# Binder edits at the helical site of a bacterial globin

A tryptophan sat among the leucine, isoleucine and alanine side chains that lined the binding site of the target, a bacterial globin domain-containing protein. All structures and binding outcomes described here were computed, and none came from an assay.

Target sequence: MAINTDLIKAHGAAIKGLGTQVTAYFYDYMFSHFPEVRKMFPETMTTQQERLFNSLVFISTNIDNPAVLVPYLERLGDGHIKYDTRPEHYDAVGVSLMKTLEHFLGNAWTPEVSSTWSEAYNLAAKVMMEAAARSMDPARYKPLSPDGTPTK

Starting minibinder, 70 residues: PPPRLRDVLREVRERAEAEYRRMRRLARGEDGDDVDEEEDERGARAFAIEVVFIARLLARLMQQMMGLNQ

Predicted complex (target, then binder):
Amino acid sequence: MAINTDLIKAHGAAIKGLGTQVTAYFYDYMFSHFPEVRKMFPETMTTQQERLFNSLVFISTNIDNPAVLVPYLERLGDGHIKYDTRPEHYDAVGVSLMKTLEHFLGNAWTPEVSSTWSEAYNLAAKVMMEAAARSMDPARYKPLSPDGTPTK
Amino acid sequence: PPPRLRDVLREVRERAEAEYRRMRRLARGEDGDDVDEEEDERGARAFAIEVVFIARLLARLMQQMMGLNQ
């Protein structure tokens, strides 16, 4: 399960050379195969494609430099998570992201690379969904104690 | 109130490091070969960075999916 940071960095350089074609493919795949999410996005996708593209490039090209990347990721987290997202939304994103990487990486998308990205995605999505569930309606998600007190 | 993204990303990092160490322990088998704790820590940090990266992208995507005007 080792991460191949050299490969990820090479992918970032290739993504930068392709421009927003990469994120356009991602959104086109997602809206084609998961049309129920289309209404959650604006009609014009140019700004969204640029924002996602910039994040992909920055993180991919700095994946082997934690001194730069960790503060960037944590500083950009000053906002609040405000999600009414459902597991199927995370599935749509995950499938579309993996297909996008497969499309643009071609033969570099080996089973090892695929497995590593899928595991990383699933863990990230799981933690995000758990955090969202805790914040939406804690009373709906609290387990019942035998004496009626809430568990932590 | 919803959790701050910073706090969620810290949780993602911590759980990713733990998951990496668990996977390494299982791959080594029952005993025997362990080992280079510095290499395991480097691997855990590298894996955690990838997972945190994905979580940050998800946060951006979910914000976009919720129809927020940007």
């Amino acid at each position: 399960m080792a991460i191949n940071t050299d490969l990820i960095k090479a992918h970032g350089a290739a993504i930068k050379g392709l421009g927003t074609q990469v994120t356009a493919y991602f959104y086109d795949y997602m809206f084609s195969h998961f049309p129920e999410v289309r209404k959650m996005f604006p009609e014009t996708m140019t700004t969204q494609q640029e924002r996602l593209f910039n994040s992909l490039v920055f993180i991919s090209t700095n994946i082997d430099n934690p001194a730069v990347l960790v503060p960037y990721l944590e500083r950009l987290g000053d906002g609040h998570i405000k999600y009414d997202t459902r597991p199927e939304h995370y599935d749509a994103v995950g499938v579309s992201l993996m297909k996008t990487l497969e499309h643009f990486l071609g033969n570099a998308w080996t089973p090892e690379v695929s497995s590593t990205w899928s595991e990383a995605y699933n863990l990230a999505a799981k933690v995000m969904m758990e955090a969202a569930a805790r914040s939406m309606d804690p009373a709906r998600y609290k387990p019942l104690s035998p004496d009626g007190t809430p568990t932590k | 109130p919803p959790p701050r993204l910073r706090d969620v990303l810290r949780e993602v990092r911590e759980r990713a490091e733990a998951e990496y160490r668990r996977m390494r322990r299982l791959a080594r088998g029952e005993d025997g070969d362990d080992v280079d704790e510095e290499e395991d820590e480097r691997g855990a940090r590298a894996f955690a960075i990838e997972v945190v990266f994905i979580a940050r992208l998800l946060a951006r995507l979910m914000q976009q999916m919720m129809g927020l005007n940007q």

The binder met the target mainly through two helices and an N-terminal loop. Each design was built on and compared with the template, meaning the best design up to that point.

## F47V

In binder helix 2, F47 rested against target A120. Replacing it with valine was predicted to be very harmful. No reliable pose emerged, so the cause was uncertain, but valine covers less surface than phenylalanine and is less suited to a helix.

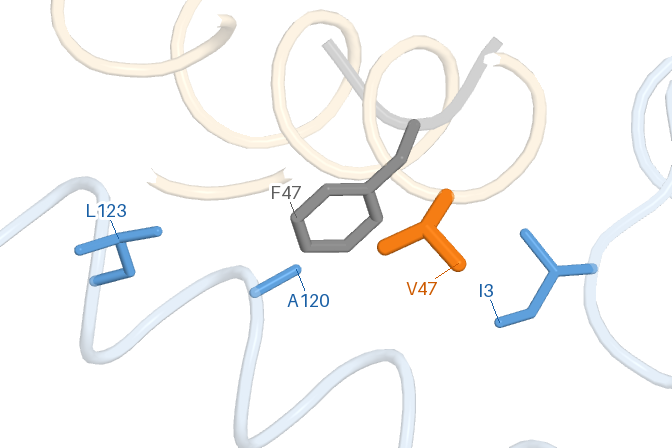
F47V near target I3, A120 and L123, with the old side chain gray, the new one orange and target residues blue. Each close-up shows one of several predicted models, with close polar atoms joined by dashes; only those that persist from model to model count as bonds in the text.

## R15E and Q64Y

Binder R15, in helix 1, formed a salt bridge with target E130, while Q64, in helix 2, hydrogen-bonded to target Y27. The design with glutamate and tyrosine at these positions was expected to be a much weaker binder, and it could not be placed with confidence. Repulsion from E130, crowding by the tyrosine or both may have been responsible.

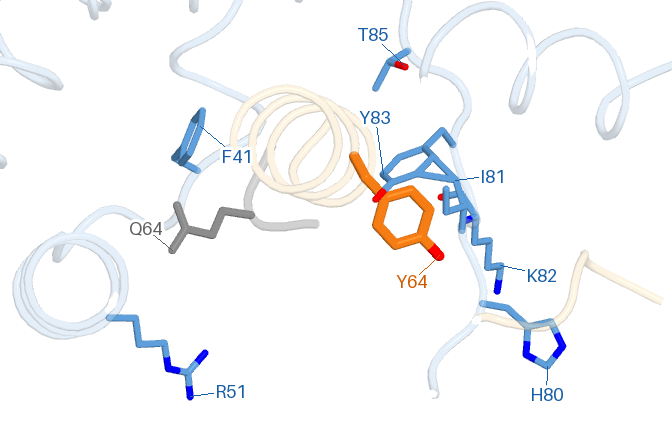
Q64Y overlaid on the earlier pose, near target F41, R51 and Y83.

## E11D and F53L

This design shortened binder E11, which paired with target R134, and removed the ring of F53, which lay against target L56, I59 and the tryptophan, W117. The edits were expected to reduce affinity. D11 lost the salt bridge, and L53 traded target L56 and W117 for I63, L69 and L73. Either loss of reach could have mattered.

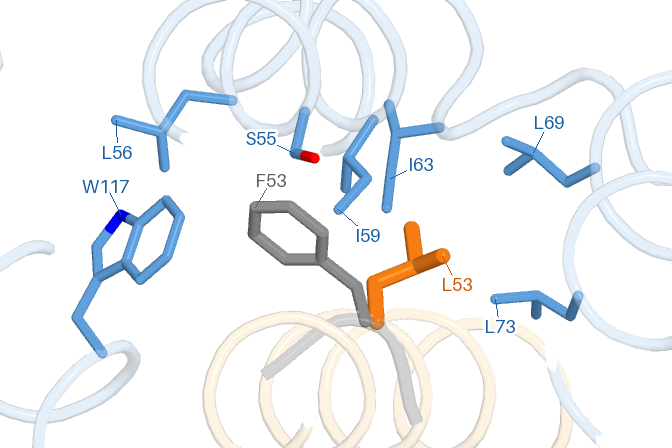
F53L among target L56, I59, I63, L69, L73 and W117.

## R6H and I49K

Histidine replaced binder R6, which held target G77 by a backbone hydrogen bond and D78 by a salt bridge. Lysine replaced I49, a helix 2 neighbour of target I63. The pair was predicted to be helpful, and this design became the template. H6 only grazed target V70, whereas K49 kept the I63 contact and added a salt bridge to target D64. That bridge was a plausible source of the gain, though it was not tested alone.

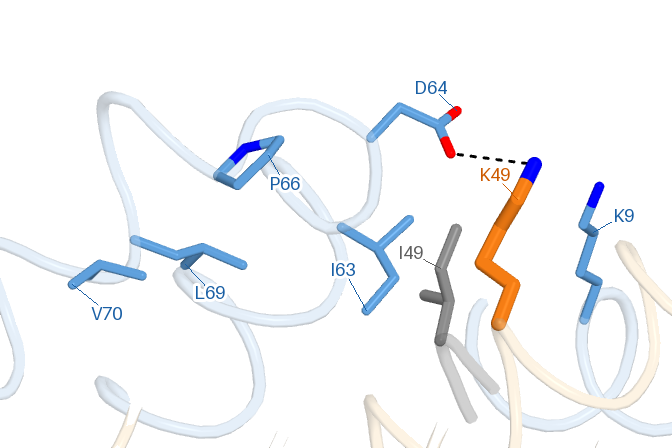
I49K beside target I63 and D64.

## P3M and R4N

In the binder's N-terminal loop, P3 made a backbone hydrogen bond with target I81, and R4 paired with target E74. Changing them to methionine and asparagine was predicted to be harmless but brought no gain, so the template stayed. Both interactions disappeared, while M3 settled against target Y83 and A131, perhaps compensating.

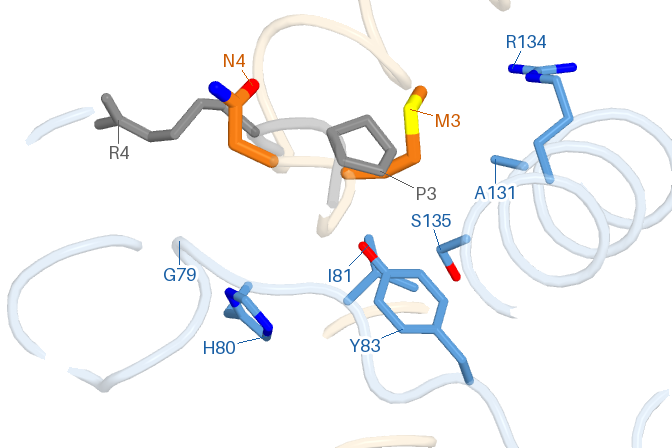
P3M and R4N near target G79, H80, I81, Y83 and A131.

## R4Q and R15Y

Binder R4 and R15, which formed salt bridges with target E74 and E130 respectively, became glutamine and tyrosine. A weaker binder was expected. Q4 made little contact, and Y15 lay against target L123, K126, V127 and P146. The ring's packing apparently did not make up for the lost charge pairs.

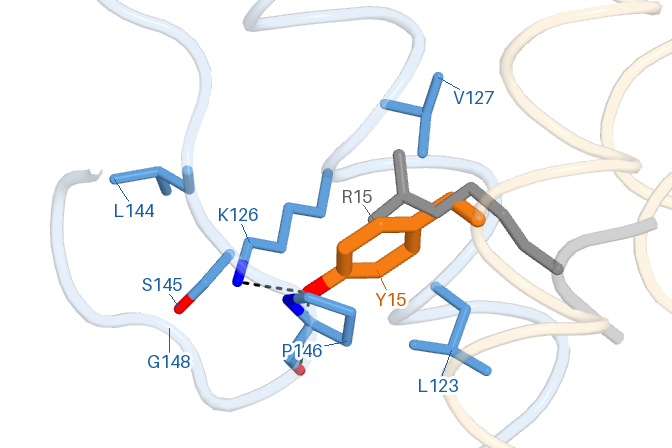
R15Y with target L123, K126, V127 and P146.

## V12R

Arginine replaced V12, a helix 1 residue in contact with target V127. This was expected to reduce affinity sharply, and no dependable pose was found. A long, charged side chain probably could not fit where the helix ran close to a nonpolar target surface.

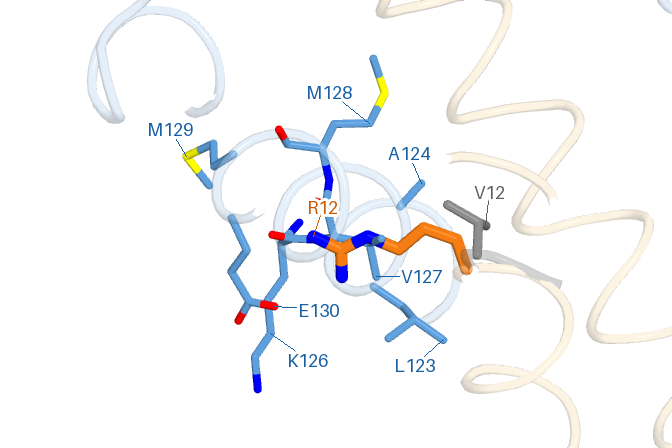
V12R overlaid on the earlier pose, near target L123, A124, V127 and M128.

## F47N and R56E

Binder F47, against target I3 and A120, became asparagine, and R56, along target I59, L69 and L73, became glutamate. Together the edits were predicted to be very harmful. N47 made no lasting contact, and E56 kept I59 and L73 but lost L69. Both substitutions put shorter polar groups by nonpolar surfaces, and either could have explained the loss.

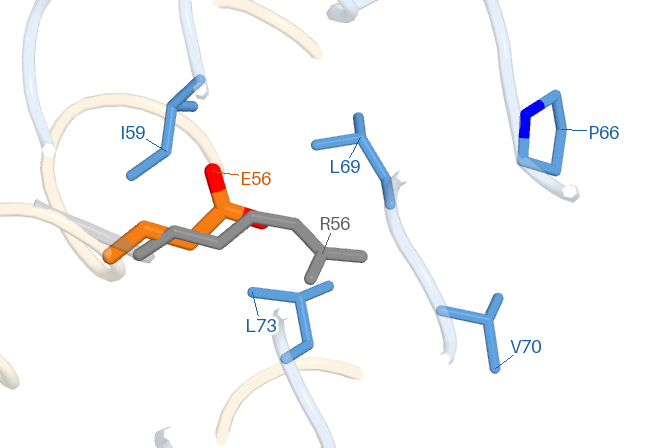
R56E facing target I59, L69 and L73.

## L61P

L61, late in binder helix 2, sat against target F26 and L52. With proline there, the design was expected to be a far weaker binder, and its placement was unreliable. Proline lacks the backbone NH needed for helical hydrogen bonding, so it probably distorted the helix as well as removing the leucine's packing.

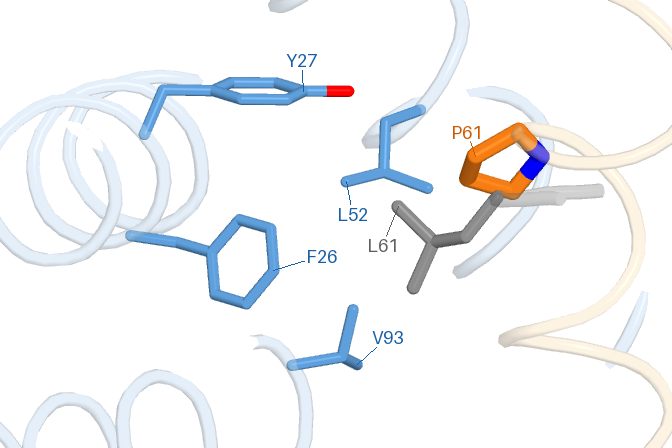
L61P overlaid on the earlier pose, among target F26, Y27, L52 and V93.

## V51A

Binder V51, in helix 2, touched target A120, L123 and A124. Trimming it to alanine was expected to enhance affinity, and the edit was carried forward. A51 touched only A120, but binder V12 now reached target A124, and F47 reached target T116 and E119. The smaller side chain probably let both binder helices settle closer to this target helix.

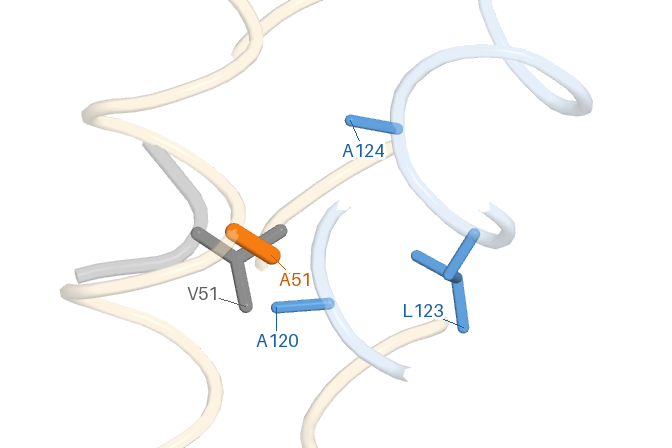
V51A opposite target A120, L123 and A124.

## Y20A

Alanine replaced Y20, a helix 1 residue that touched target M1. The edit was predicted to be very harmful, leaving no trustworthy pose. That terminal contact hardly explained so large an effect; the ring may also have supported the binder's own fold.

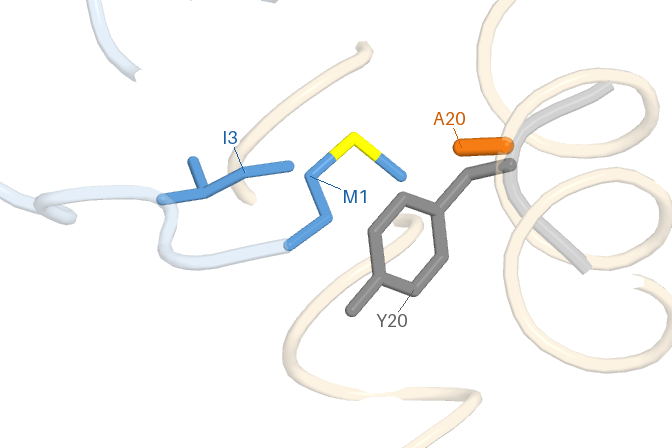
Y20A overlaid on the earlier pose, near target M1 and I3.

## F53V and L57Q

In binder helix 2, F53 contacted target L56, I59, S60 and I63, and L57 contacted target L56 and L97. Substituting valine and glutamine was expected to reduce affinity greatly. V53 retained only target I59, and Q57 met target S55 in place of the leucines. The pair probably left the hydrophobic centre of the site underfilled.

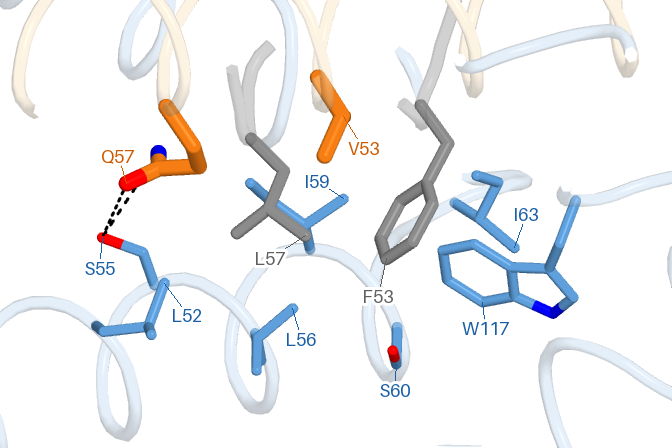
F53V and L57Q among target S55, L56, I59, S60 and I63.

## R56M and N69H

Methionine replaced binder R56, which lay along target I59, L69 and L73, and histidine replaced N69, a tail residue that brushed target R51. The result was expected to be a stronger binder and became the template. M56 kept the same partners, and H69 had no persistent contact. Removing a charge from a nonpolar patch was the likelier explanation, although the edits were not separated.

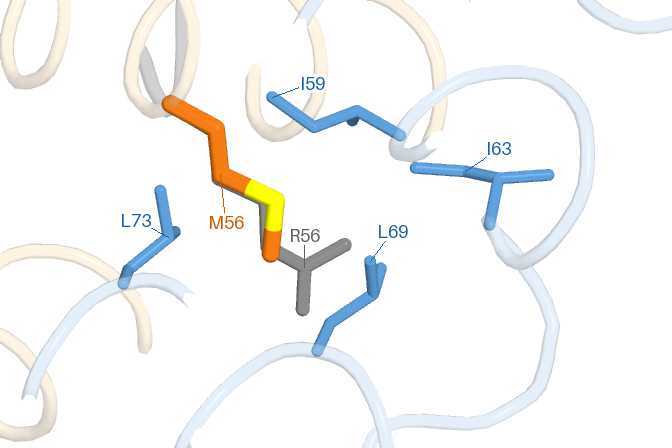
R56M against target I59, L69 and L73.

## E50H and A51M

Binder E50, next to target I8 and W117, became histidine, and A51, against target A120, became methionine. The combination was predicted to be harmful. H50 added target L7 and T116, and M51 added L123 and A124, but binder V12 and A16 lost their contacts with target A124 and L123. Bulk at position 51 may have pushed helix 1 away, consistent with V51A, though histidine could also have contributed.

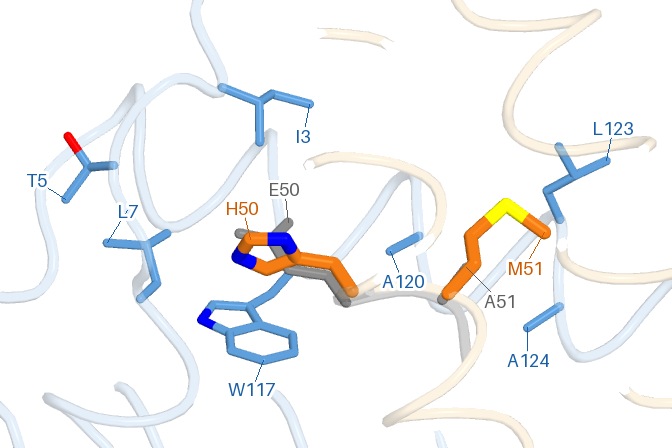
E50H and A51M near target L7, W117, A120, L123 and A124.

## V12F

Binder V12, now touching target A124 and V127, was enlarged to phenylalanine. A much weaker binder was expected. The ring added target L123, but binder E11 lost target V127, and P3 lost its packing against target I81. As with arginine, the side chain was probably too large to let helix 1 seat properly.

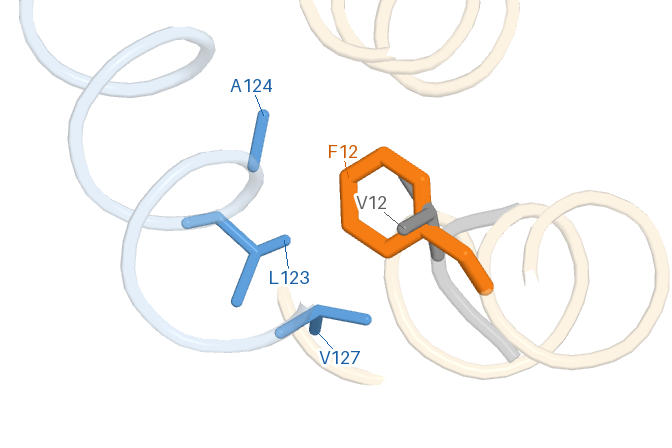
V12F against target L123, A124 and V127.

## P3L and R4P

Binder P3 contacted target I81 and A131, and R4 leaned on target H80. Leucine and proline in their places were predicted to be harmless, and the template was unchanged. L3 preserved the backbone hydrogen bond to I81, and P4 still touched H80. This loop again seemed to depend little on these side chains.

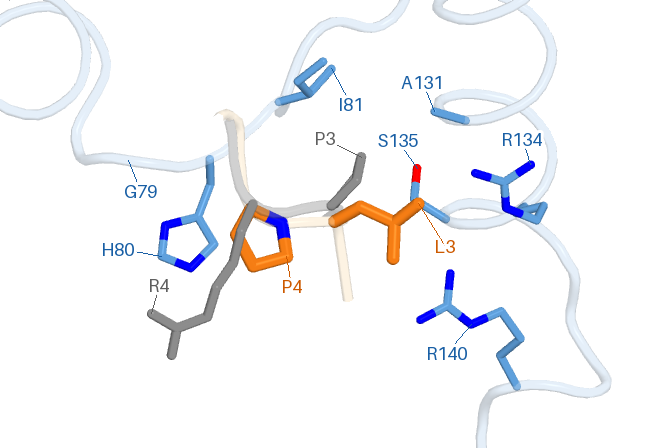
P3L and R4P beside target H80, I81 and A131.

## E50L

Binder E50, still against target I8 and W117, was changed to leucine. The edit was predicted to be helpful and entered the template. L50 packed against target T116, W117 and A120, and binder E39 gained a hydrogen bond to target N4. A nonpolar side chain probably suited the tryptophan's surroundings better than a carboxylate, which is costly to remove from water.

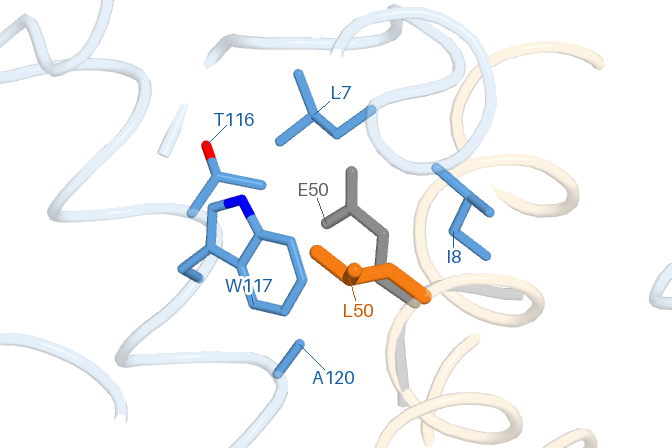
E50L beside target T116, W117 and A120.

## H6R

Binder H6, in marginal contact with target V70 and E74, was returned to arginine. Affinity was expected to stay about the same, and the edit was not kept. R6 formed a salt bridge with E74, perhaps too exposed to add much. This indifference supported K49 as the useful part of the earlier R6H and I49K pair.

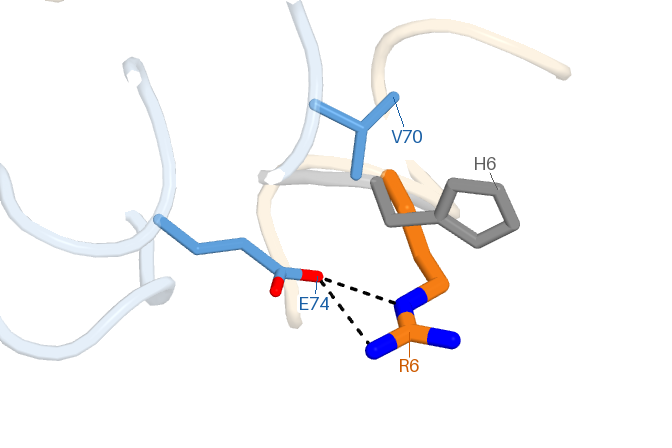
H6R near target V70 and E74.

## R15K

Binder R15 touched target V127 and paired with E130, close to the like-charged K126. Lysine in its place was predicted to be harmless, and the template was retained. K15 kept V127, lost the salt bridge and lay near target R134. The bridge thus appeared dispensable, at least while a long, positive side chain remained.

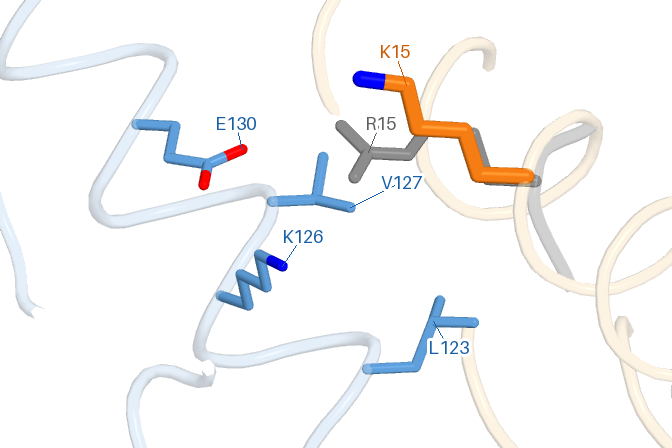
R15K near target K126, V127 and E130.

## The final design and what the target favored

The best design was the template established by E50L, carrying R6H, I49K, E50L, V51A, R56M and N69H. It was expected to be a much stronger binder than the starting design, and its interface was predicted with confidence.

Final sequence: PPPRLHDVLREVRERAEAEYRRMRRLARGEDGDDVDEEEDERGARAFAKLAVFIAMLLARLMQQMMGLHQ

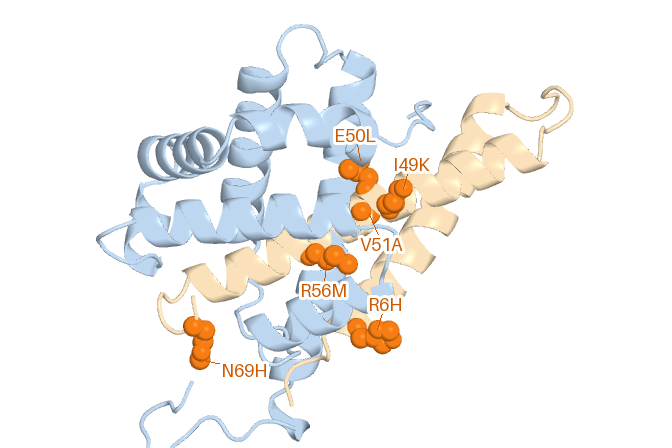
The final complex, with the target pale blue, the binder pale orange and side chains that differ from the start as orange spheres.

The predictions favored a largely hydrophobic face on binder helix 2. F47 and L50 covered the target helix around W117 and A120, while F53 and L57 filled the region around target L56 and I59. M56 lay along target L69 and L73, and L61 reached target F26 and Y27. Charge suited the margin, where binder K49 paired with target D6 and D64.

Opposite target A120 to V127, the predictions favored small side chains: alanine at binder position 51 and valine at 12. They also favored keeping binder Y20, accepted arginine or lysine at 15, and tolerated changes at 3, 4 and 6. The changes to avoid, some tested only in pairs, were added bulk at 12 or 51, smaller or polar residues at 47, 53 and 57, acidic residues at 50 and 56, and proline within helix 2.